Sixteen residue positions and more: substitutions in a small helical binder for a DUF4440 domain protein

The target is a DUF4440 domain-containing protein from Gammaproteobacteria, and its sequence is MNAQTQSEQTLMELEREAYRRTMARDIAWMKALHAKDALMFSPGSEAKLASDVYDAALAQQPEQSRSESDSGAQTEGGQGNGGFFWEPVSAQVSASDDMGWVHGVITITDADGKQRHGKYVSVWVKENGQWKVAAEIRNNND
The binder is a 91-residue minibinder, and its starting sequence is MSLKERKLLRYKKALEKIKKIVEELIKKNPDYVFDTVQIKEISEAIENGEDPDDVRQMLQLLIFDINLFMAANGHEGVDPSEELKKEEKKI

Folding the sequences together gives this model.
Amino acid sequence: MNAQTQSEQTLMELEREAYRRTMARDIAWMKALHAKDALMFSPGSEAKLASDVYDAALAQQPEQSRSESDSGAQTEGGQGNGGFFWEPVSAQVSASDDMGWVHGVITITDADGKQRHGKYVSVWVKENGQWKVAAEIRNNND
Amino acid sequence: MSLKERKLLRYKKALEKIKKIVEELIKKNPDYVFDTVQIKEISEAIENGEDPDDVRQMLQLLIFDINLFMAANGHEGVDPSEELKKEEKKI
Repeated sequence: MNAQTQSEQTLMELEREAYRRTMARDIAWMKALHAKDALMFSPGSEAKLASDVYDAALAQQPEQSRSESDSGAQTEGGQGNGGFFWEPVSAQVSASDDMGWVHGVITITDADGKQRHGKYVSVWVKENGQWKVAAEIRNNND
Repeated sequence: MSLKERKLLRYKKALEKIKKIVEELIKKNPDYVFDTVQIKEISEAIENGEDPDDVRQMLQLLIFDINLFMAANGHEGVDPSEELKKEEKKI
């Protein structure tokens, strides 16, 4: 298996792990996944530094918000907080194995089970030999 | 009322205020409808008389998700954590 194909598989796994870590509210892990100066592009907003978003979230975590990873906090891929779900579809990596991108799908469900759909792209770079998110954008299908 | 019942009453009041915050956020961004799932779950836990410490943890997770989504989407609004703090002072 060549380096590009291995890296594409790695990015798909990292996206699935990012979903699990977000649902576990492991913000320190999520921040560490992002490259320096990584940008988030959300609907209706100016671009945001991912570090600013995650630092705000870390400052708001009360001391009781951390749960032990060995009990009810264990996560087996897929369904998170019930209303917000995303999943990668494919990853592509440059011939030089130093940049890539992933696209995926988003499903948002309300309390009545009504669903809305969206999609996202994340752009990845290597920082010190490790894959990091450099940019991410989402928007709704509707 | 017992201590358990007093705590659950305060958490119910906090949830009512947080629900109004989410309703306003949904007007700005319909994606916030995902928060209504957690609101429903917390409301049911309170009605079923579940352990107040578990309910409090559910409220903290909801507040955290709201604040993360507001930060990521550049929305400003009433801080939902202040509503929980206000109600807890009444216990």
Everything here, structures and binding outcomes alike, is computed rather than measured in a laboratory.

After Gln60Leu/Phe64Leu/Asn73Glu, all on the binder's helix 3, does the binder bind the target more or less avidly than the starting design, the first parent? Less avidly, the prediction says, so the parent stays. Phe64 packs on target residues Arg25, Ile27, Ala57 and Gln61; Leu64 keeps all but Ala57. Glu73 replaces a hydrogen bond to the target's Arg138 with a salt bridge, while Leu60 loses a light touch on Pro62 and the unchanged Asn67 loses its hydrogen bond to the target's Gln60. The smaller, non-aromatic Leu64 may fill its site less well, but three changes came together.

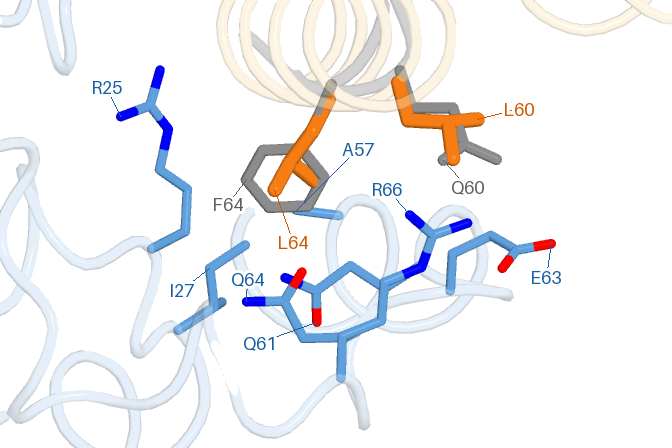
Phe64Leu and Gln60Leu in close-up, with the old side chains gray, the new ones orange and target residues, including Arg25, Ile27, Ala57 and Gln61, blue. Dashes in these pictures mark polar contacts in a single prediction; some don't hold up in repeat predictions, and the text doesn't count them.

Would you be so kind as to tell me whether the Gln60Lys/Asp65Glu/Phe69Lys variant binds more tightly or more loosely than the parent? Far more loosely, by prediction, and it is set aside. In the parent, Asp65 forms a salt bridge with the target's Arg25, and Phe69 packs on Phe84 and Arg138. The model finds no trustworthy placement for the variant, so its new contacts can't be read. Lys69 would probably bring positive charge towards Arg138, a plausible but unproven source of trouble.

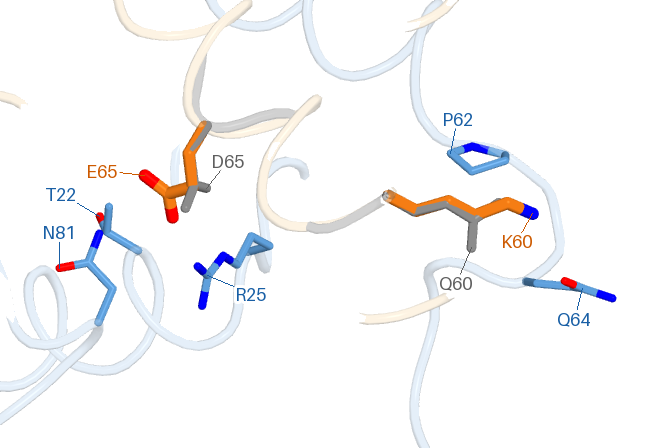
Gln60Lys and Asp65Glu, with the variant laid onto the earlier design's pose, near target residues Arg25 and Pro62.

Tell me if Gln38Arg/Ala71Leu/Asn73Arg compromises binding. Yes, severely, according to the prediction, and the parent is kept. Gln38, on helix 2, only grazes the target's Arg25 and Asn81. On helix 3, Ala71 packs on Val53 and Asn73 hydrogen-bonds to Arg138. Once again the variant has no reliable modelled pose. Arg73 would likely face a like charge on Arg138, though the other two substitutions could matter as much.

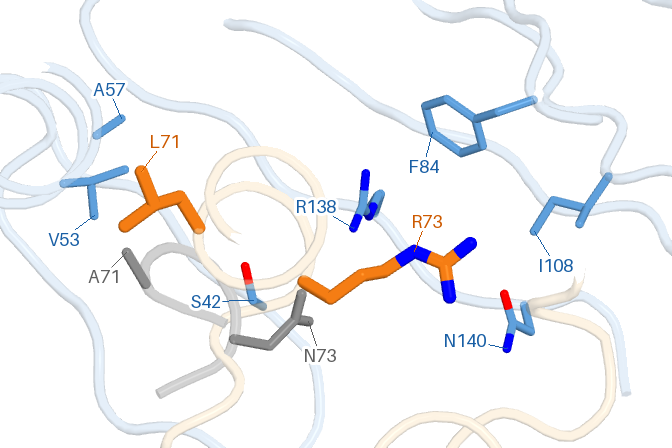
Asn73Arg and Ala71Leu in close-up, with target residues Val53 and Arg138 among those drawn.

After Leu61Asn, a single substitution on helix 3, does the binder bind more or less avidly? More avidly, it is predicted, and the variant becomes the new parent. Leu61 makes only slight contact with the target's Arg25, whereas Asn61 packs against it. A polar side chain probably suits this charged, water-loving neighbour better than a greasy one does.

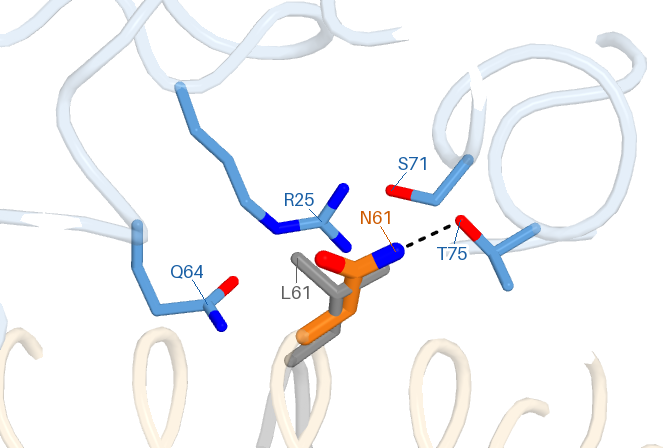
Leu61Asn in close-up, beside the target's Arg25.

Does Gln38His/Asn61Gln/Ala71Leu make for tighter or looser binding than the parent, would you be so kind as to say? Much looser, the model expects, so Asn61 stays. In the parent, Gln38 lightly touches the target's Arg25, Asn61 packs on that same Arg25, and Ala71 packs on Val53. None of the replacements has a dependable position. Leu71 is bulkier than alanine and may crowd the spot by Val53, but nothing here separates it from its companions.

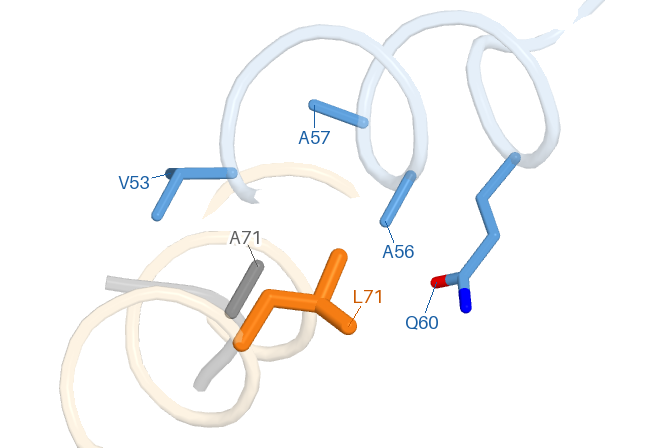
Ala71Leu in close-up, with target residues Val53, Ala56, Ala57 and Gln60.

Tell me if Lys17Arg/Gln57Glu/Asn67Leu compromises binding. No, predicted binding is essentially intact, but with no gain the parent stays. Residue 17, on helix 1, has no steady contact with the target before or after. Gln57, on helix 3, loses only a faint touch on the target's Gln64 as it becomes Glu57. Asn67 both packs on and hydrogen-bonds to the target's Gln60; Leu67 keeps the packing alone. The retained packing may be enough at this position.

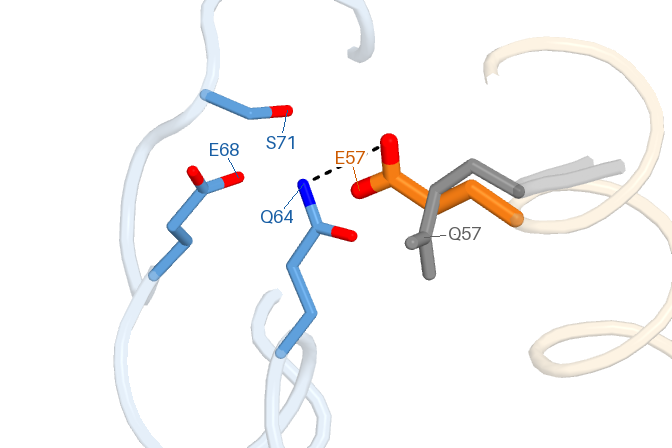
Gln57Glu in close-up, with target residues Gln64, Glu68 and Ser71.

After Phe64Trp, does the binder bind more or less avidly? Less avidly, by prediction, and Phe64 is retained. The listed contacts don't explain it: Phe64 and Trp64 alike pack on the target's Arg25, Ile27 and Gln61. Trp is larger, so it may fit less comfortably, but that is only a guess. Since this is the sole change, the predicted loss does belong to it.

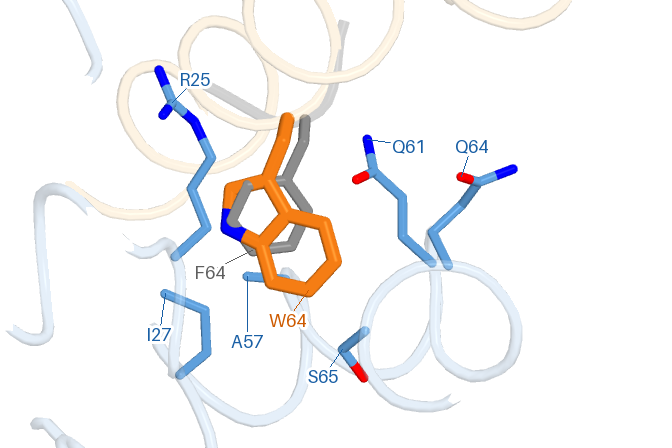
Phe64Trp in close-up, with target residues Arg25, Ile27, Ala57 and Gln61 among those drawn.

Would the Thr36Glu/Asn61Arg/Leu68Ile variant bind the target more tightly or more loosely than the parent? Far more loosely, the prediction suggests, and none of it is carried forward. In the parent, the side chain of Thr36, on helix 2, hydrogen-bonds to the backbone of the target's Ala111. Asn61 packs on Arg25, and Leu68 brushes Ile27, Val53 and Ala57. The variant's pose is too uncertain to interpret. Arg61 would likely be repelled by Arg25, one possible contributor among three.

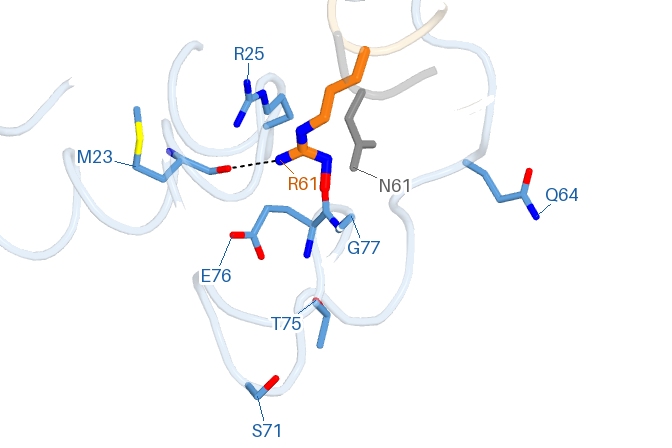
Asn61Arg in close-up, with the target's Arg25 among the residues drawn.

Tell me if Asp65Ser compromises binding. Yes, and by a large margin in the prediction, so Asp65 stays. Asp65 forms a salt bridge with the target's Arg25. Serine carries no charge and can't replace that pairing, which probably accounts for much of the loss, although the variant has no well-defined pose to confirm it. With only one residue altered, the effect can be assigned to this position.

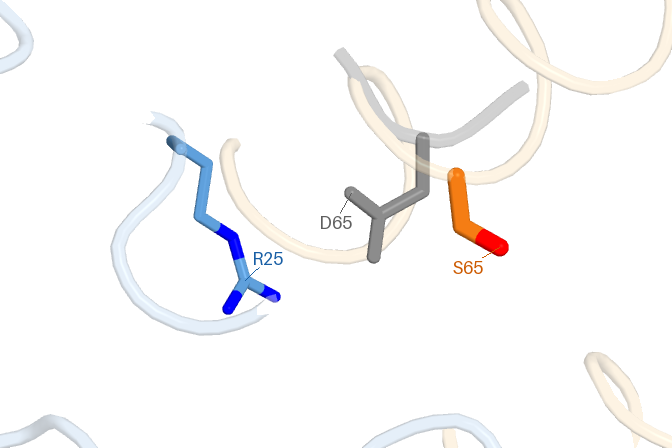
Asp65Ser in close-up, with the target's Arg25.

After Ile63Val, does the binder bind more or less avidly? Apparently neither; predicted binding is about the same, and the parent is unchanged. Residue 63 is on helix 3 but has no steady contact with the target in either form. The unchanged Gln60 of the binder now packs on the target's Pro62, with no clear benefit. Trimming one greasy side chain to a slightly smaller one, away from the contacts, seems to matter little.

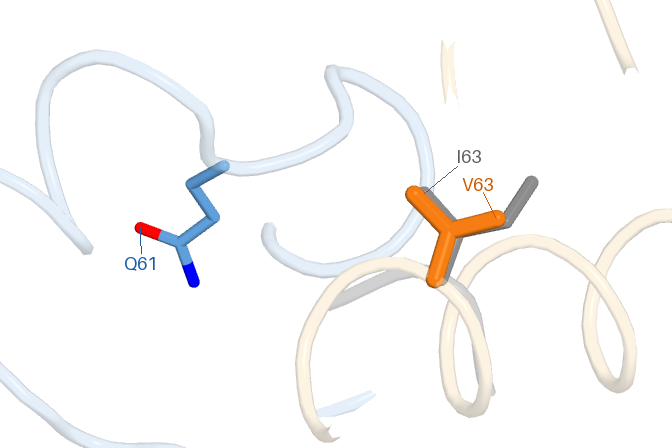
Ile63Val in close-up, with the target's Gln61.

Could you tell me whether the Leu9Lys/Gln57Glu/Ala72Glu variant binds more tightly or more loosely than the parent? More tightly, by prediction, and all three substitutions enter the new parent. Residue 9, on helix 1, has no steady target contact in either form, and Glu57 gives up only Gln57's faint touch on Gln64. On helix 3, Ala72 packs on the target's Val53, while Glu72 packs on both Met40 and Val53. That longer reach may help, but the gain belongs to the trio as far as anyone can tell.

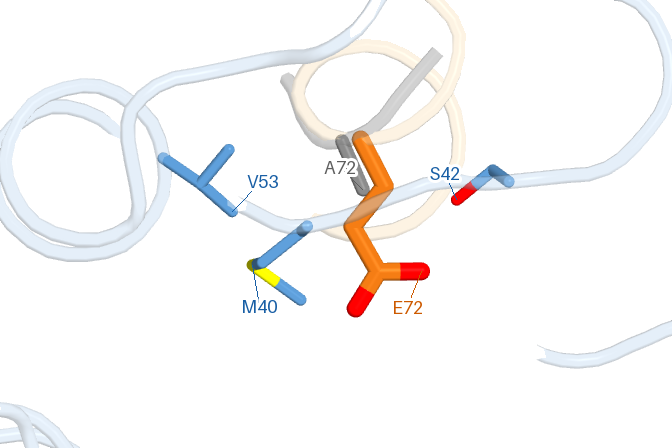
Ala72Glu in close-up, with target residues Met40, Ser42 and Val53.

Tell me if Val37Thr/Glu72Ile/Asn73Gln compromises binding. Yes, badly, the model predicts, and the parent stands. Val37, on helix 2, packs on the target's Gly82, Gly83 and Asp110; Thr37 has no steady contact. Glu72 gives way to an Ile72 that only skims Thr22, Met40 and Arg138. Asn73 loses its backbone hydrogen bond to Ser45, and Gln73 packs on Phe84 instead. The whole pose shifts, and Phe34 no longer packs on Gly83. Thr37's greater polarity may weaken its packing, but the shift blurs any single cause.

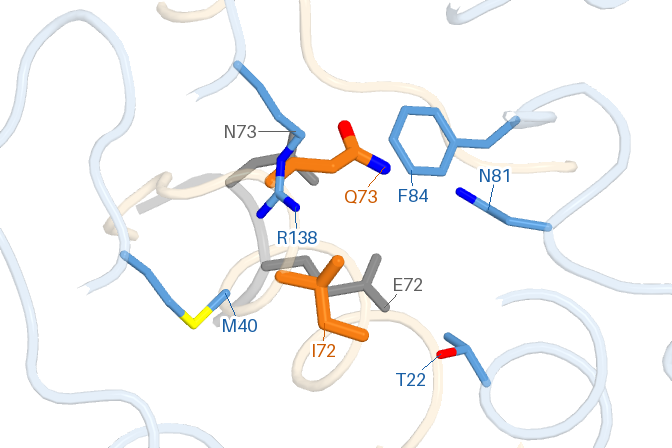
Glu72Ile and Asn73Gln, with the old binder laid onto the new pose, near target residues Met40, Phe84 and Arg138.

After Thr36Ile/Leu68Phe, does the binder bind more or less avidly? Far less avidly, it is predicted, so both original residues remain. Thr36's side chain loses its hydrogen bond to the backbone of the target's Ala111, and Ile36 merely packs there. Phe68 makes firmer contact than Leu68 did, packing on Val53, Tyr54 and Ala57. Extra contact evidently doesn't guarantee a better prediction. The lost hydrogen bond, which isoleucine can't replace, is one likely factor.

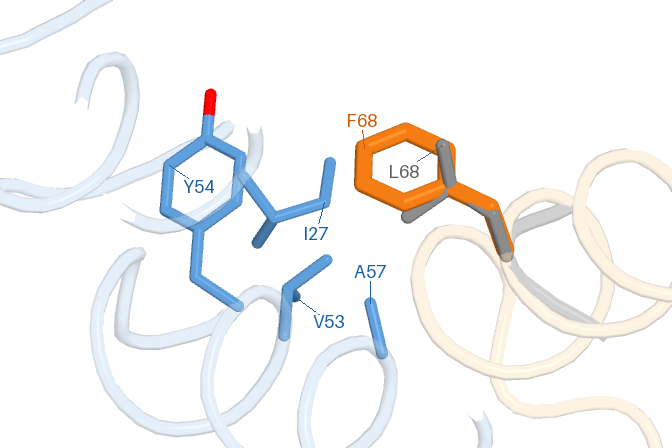
Leu68Phe in close-up, with target residues Ile27, Val53, Tyr54 and Ala57.

Is the Val33Ser/Phe64Leu/Asn67Leu variant a tighter or a looser binder than the parent? Looser, according to the prediction, and it is not adopted. Val33, on helix 2, packs on the target's Asp110 and Arg116, while Ser33 only skims Ile108 and Asp110. Leu64 keeps Phe64's contacts with Arg25, Ile27, Ala57 and Gln61. Leu67 still packs on Gln60 but drops the hydrogen bond. The small, polar Ser33 probably offers less to pack with, though its share of the loss is unknown.

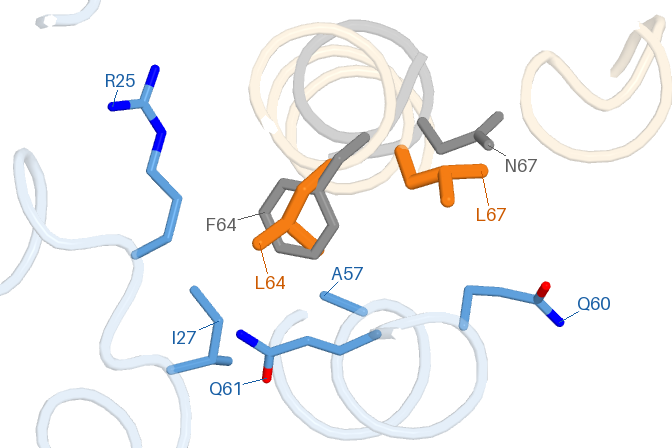
Phe64Leu and Asn67Leu in close-up, with target residues Arg25, Ile27, Ala57, Gln60 and Gln61.

Tell me if Asp35Val/Asn67Met compromises binding. It doesn't; predicted binding improves, and both substitutions join the new parent. Residue 35, on helix 2, has no steady target contact in either form. Met67 packs on the target's Gln60 without Asn67's hydrogen bond. Elsewhere, Asp31 gains a salt bridge with Arg138 as Val33 gives up its packing on Arg116. That added charge pairing may contribute, but the two substitutions can't be told apart.

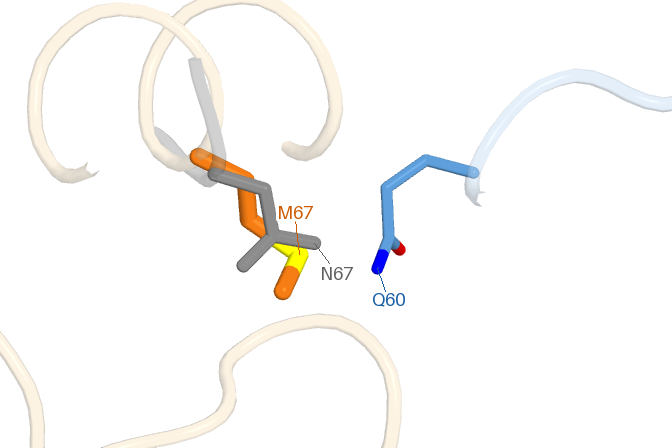
Asn67Met in close-up, with the target's Gln60.

After Pro30Asp/Phe64Tyr/Leu68Lys, does the binder bind more or less avidly? Less avidly, the prediction says, and the parent is kept. Asp30, on helix 2, adds a salt bridge and a backbone hydrogen bond to the packing Pro30 already has on the target's Arg116. Tyr64 loses Phe64's contact with Gln61, and Lys68 packs on Tyr54 and Ala57. A charged Lys68 may sit poorly near greasy Ile27 and Val53, which could offset the gain at residue 30.

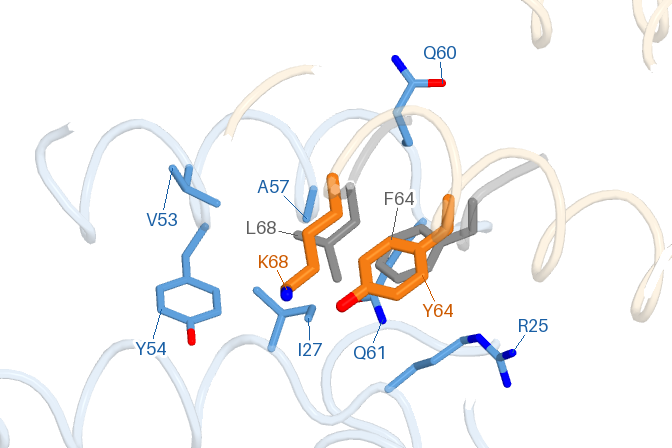
Phe64Tyr and Leu68Lys in close-up, with target residues Arg25, Ile27, Val53, Tyr54, Ala57 and Gln61 among those drawn.

The best design overall is therefore the parent carrying Leu9Lys, Asp35Val, Gln57Glu, Leu61Asn, Asn67Met and Ala72Glu, predicted to bind far better than the start: MSLKERKLKRYKKALEKIKKIVEELIKKNPDYVFVTVQIKEISEAIENGEDPDDVREMLQNLIFDIMLFMAENGHEGVDPSEELKKEEKKI

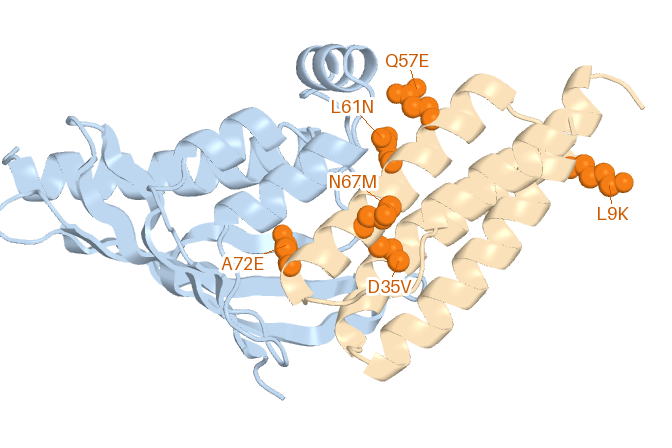
The whole final complex, with the target pale blue, the binder pale orange and the side chains that differ from the start shown as orange spheres.

What does this target want from a binder? The predictions favor a negative charge at Asp65 to pair with the target's Arg25; losing it in Asp65Ser is costly on its own. Beside it, polar Asn61 suits the same arginine better than leucine, while glutamine and arginine appear only in variants that fare far worse. Phe64 is the best aromatic tried: tryptophan alone is worse, and leucine and tyrosine occur only in losing combinations.

Further along helix 3, the predictions favor keeping Phe69 against Phe84 and Arg138, small Ala71 by Val53, and Asn73. Their replacements all fail in company, so the blame is shared. Glu72, reaching Met40, comes with a gain, and residue 67 seems to tolerate a greasy side chain that packs on Gln60. Leu68 is best left alone, since isoleucine, phenylalanine and lysine all appear in losing variants.

On helix 2, Thr36 offers a hydrogen bond to Ala111's backbone, Val33 and Val37 offer greasy packing, and Asp31 offers negative charge to Arg116 and Arg138, though Asp31 itself is never varied. What to avoid, on this evidence, is uncharged replacement of Asp65, and, more tentatively, positive charge near Arg25 or Arg138 and extra bulk at Ala71. Positions without steady target contact, such as 9, 35 and 63, look more forgiving.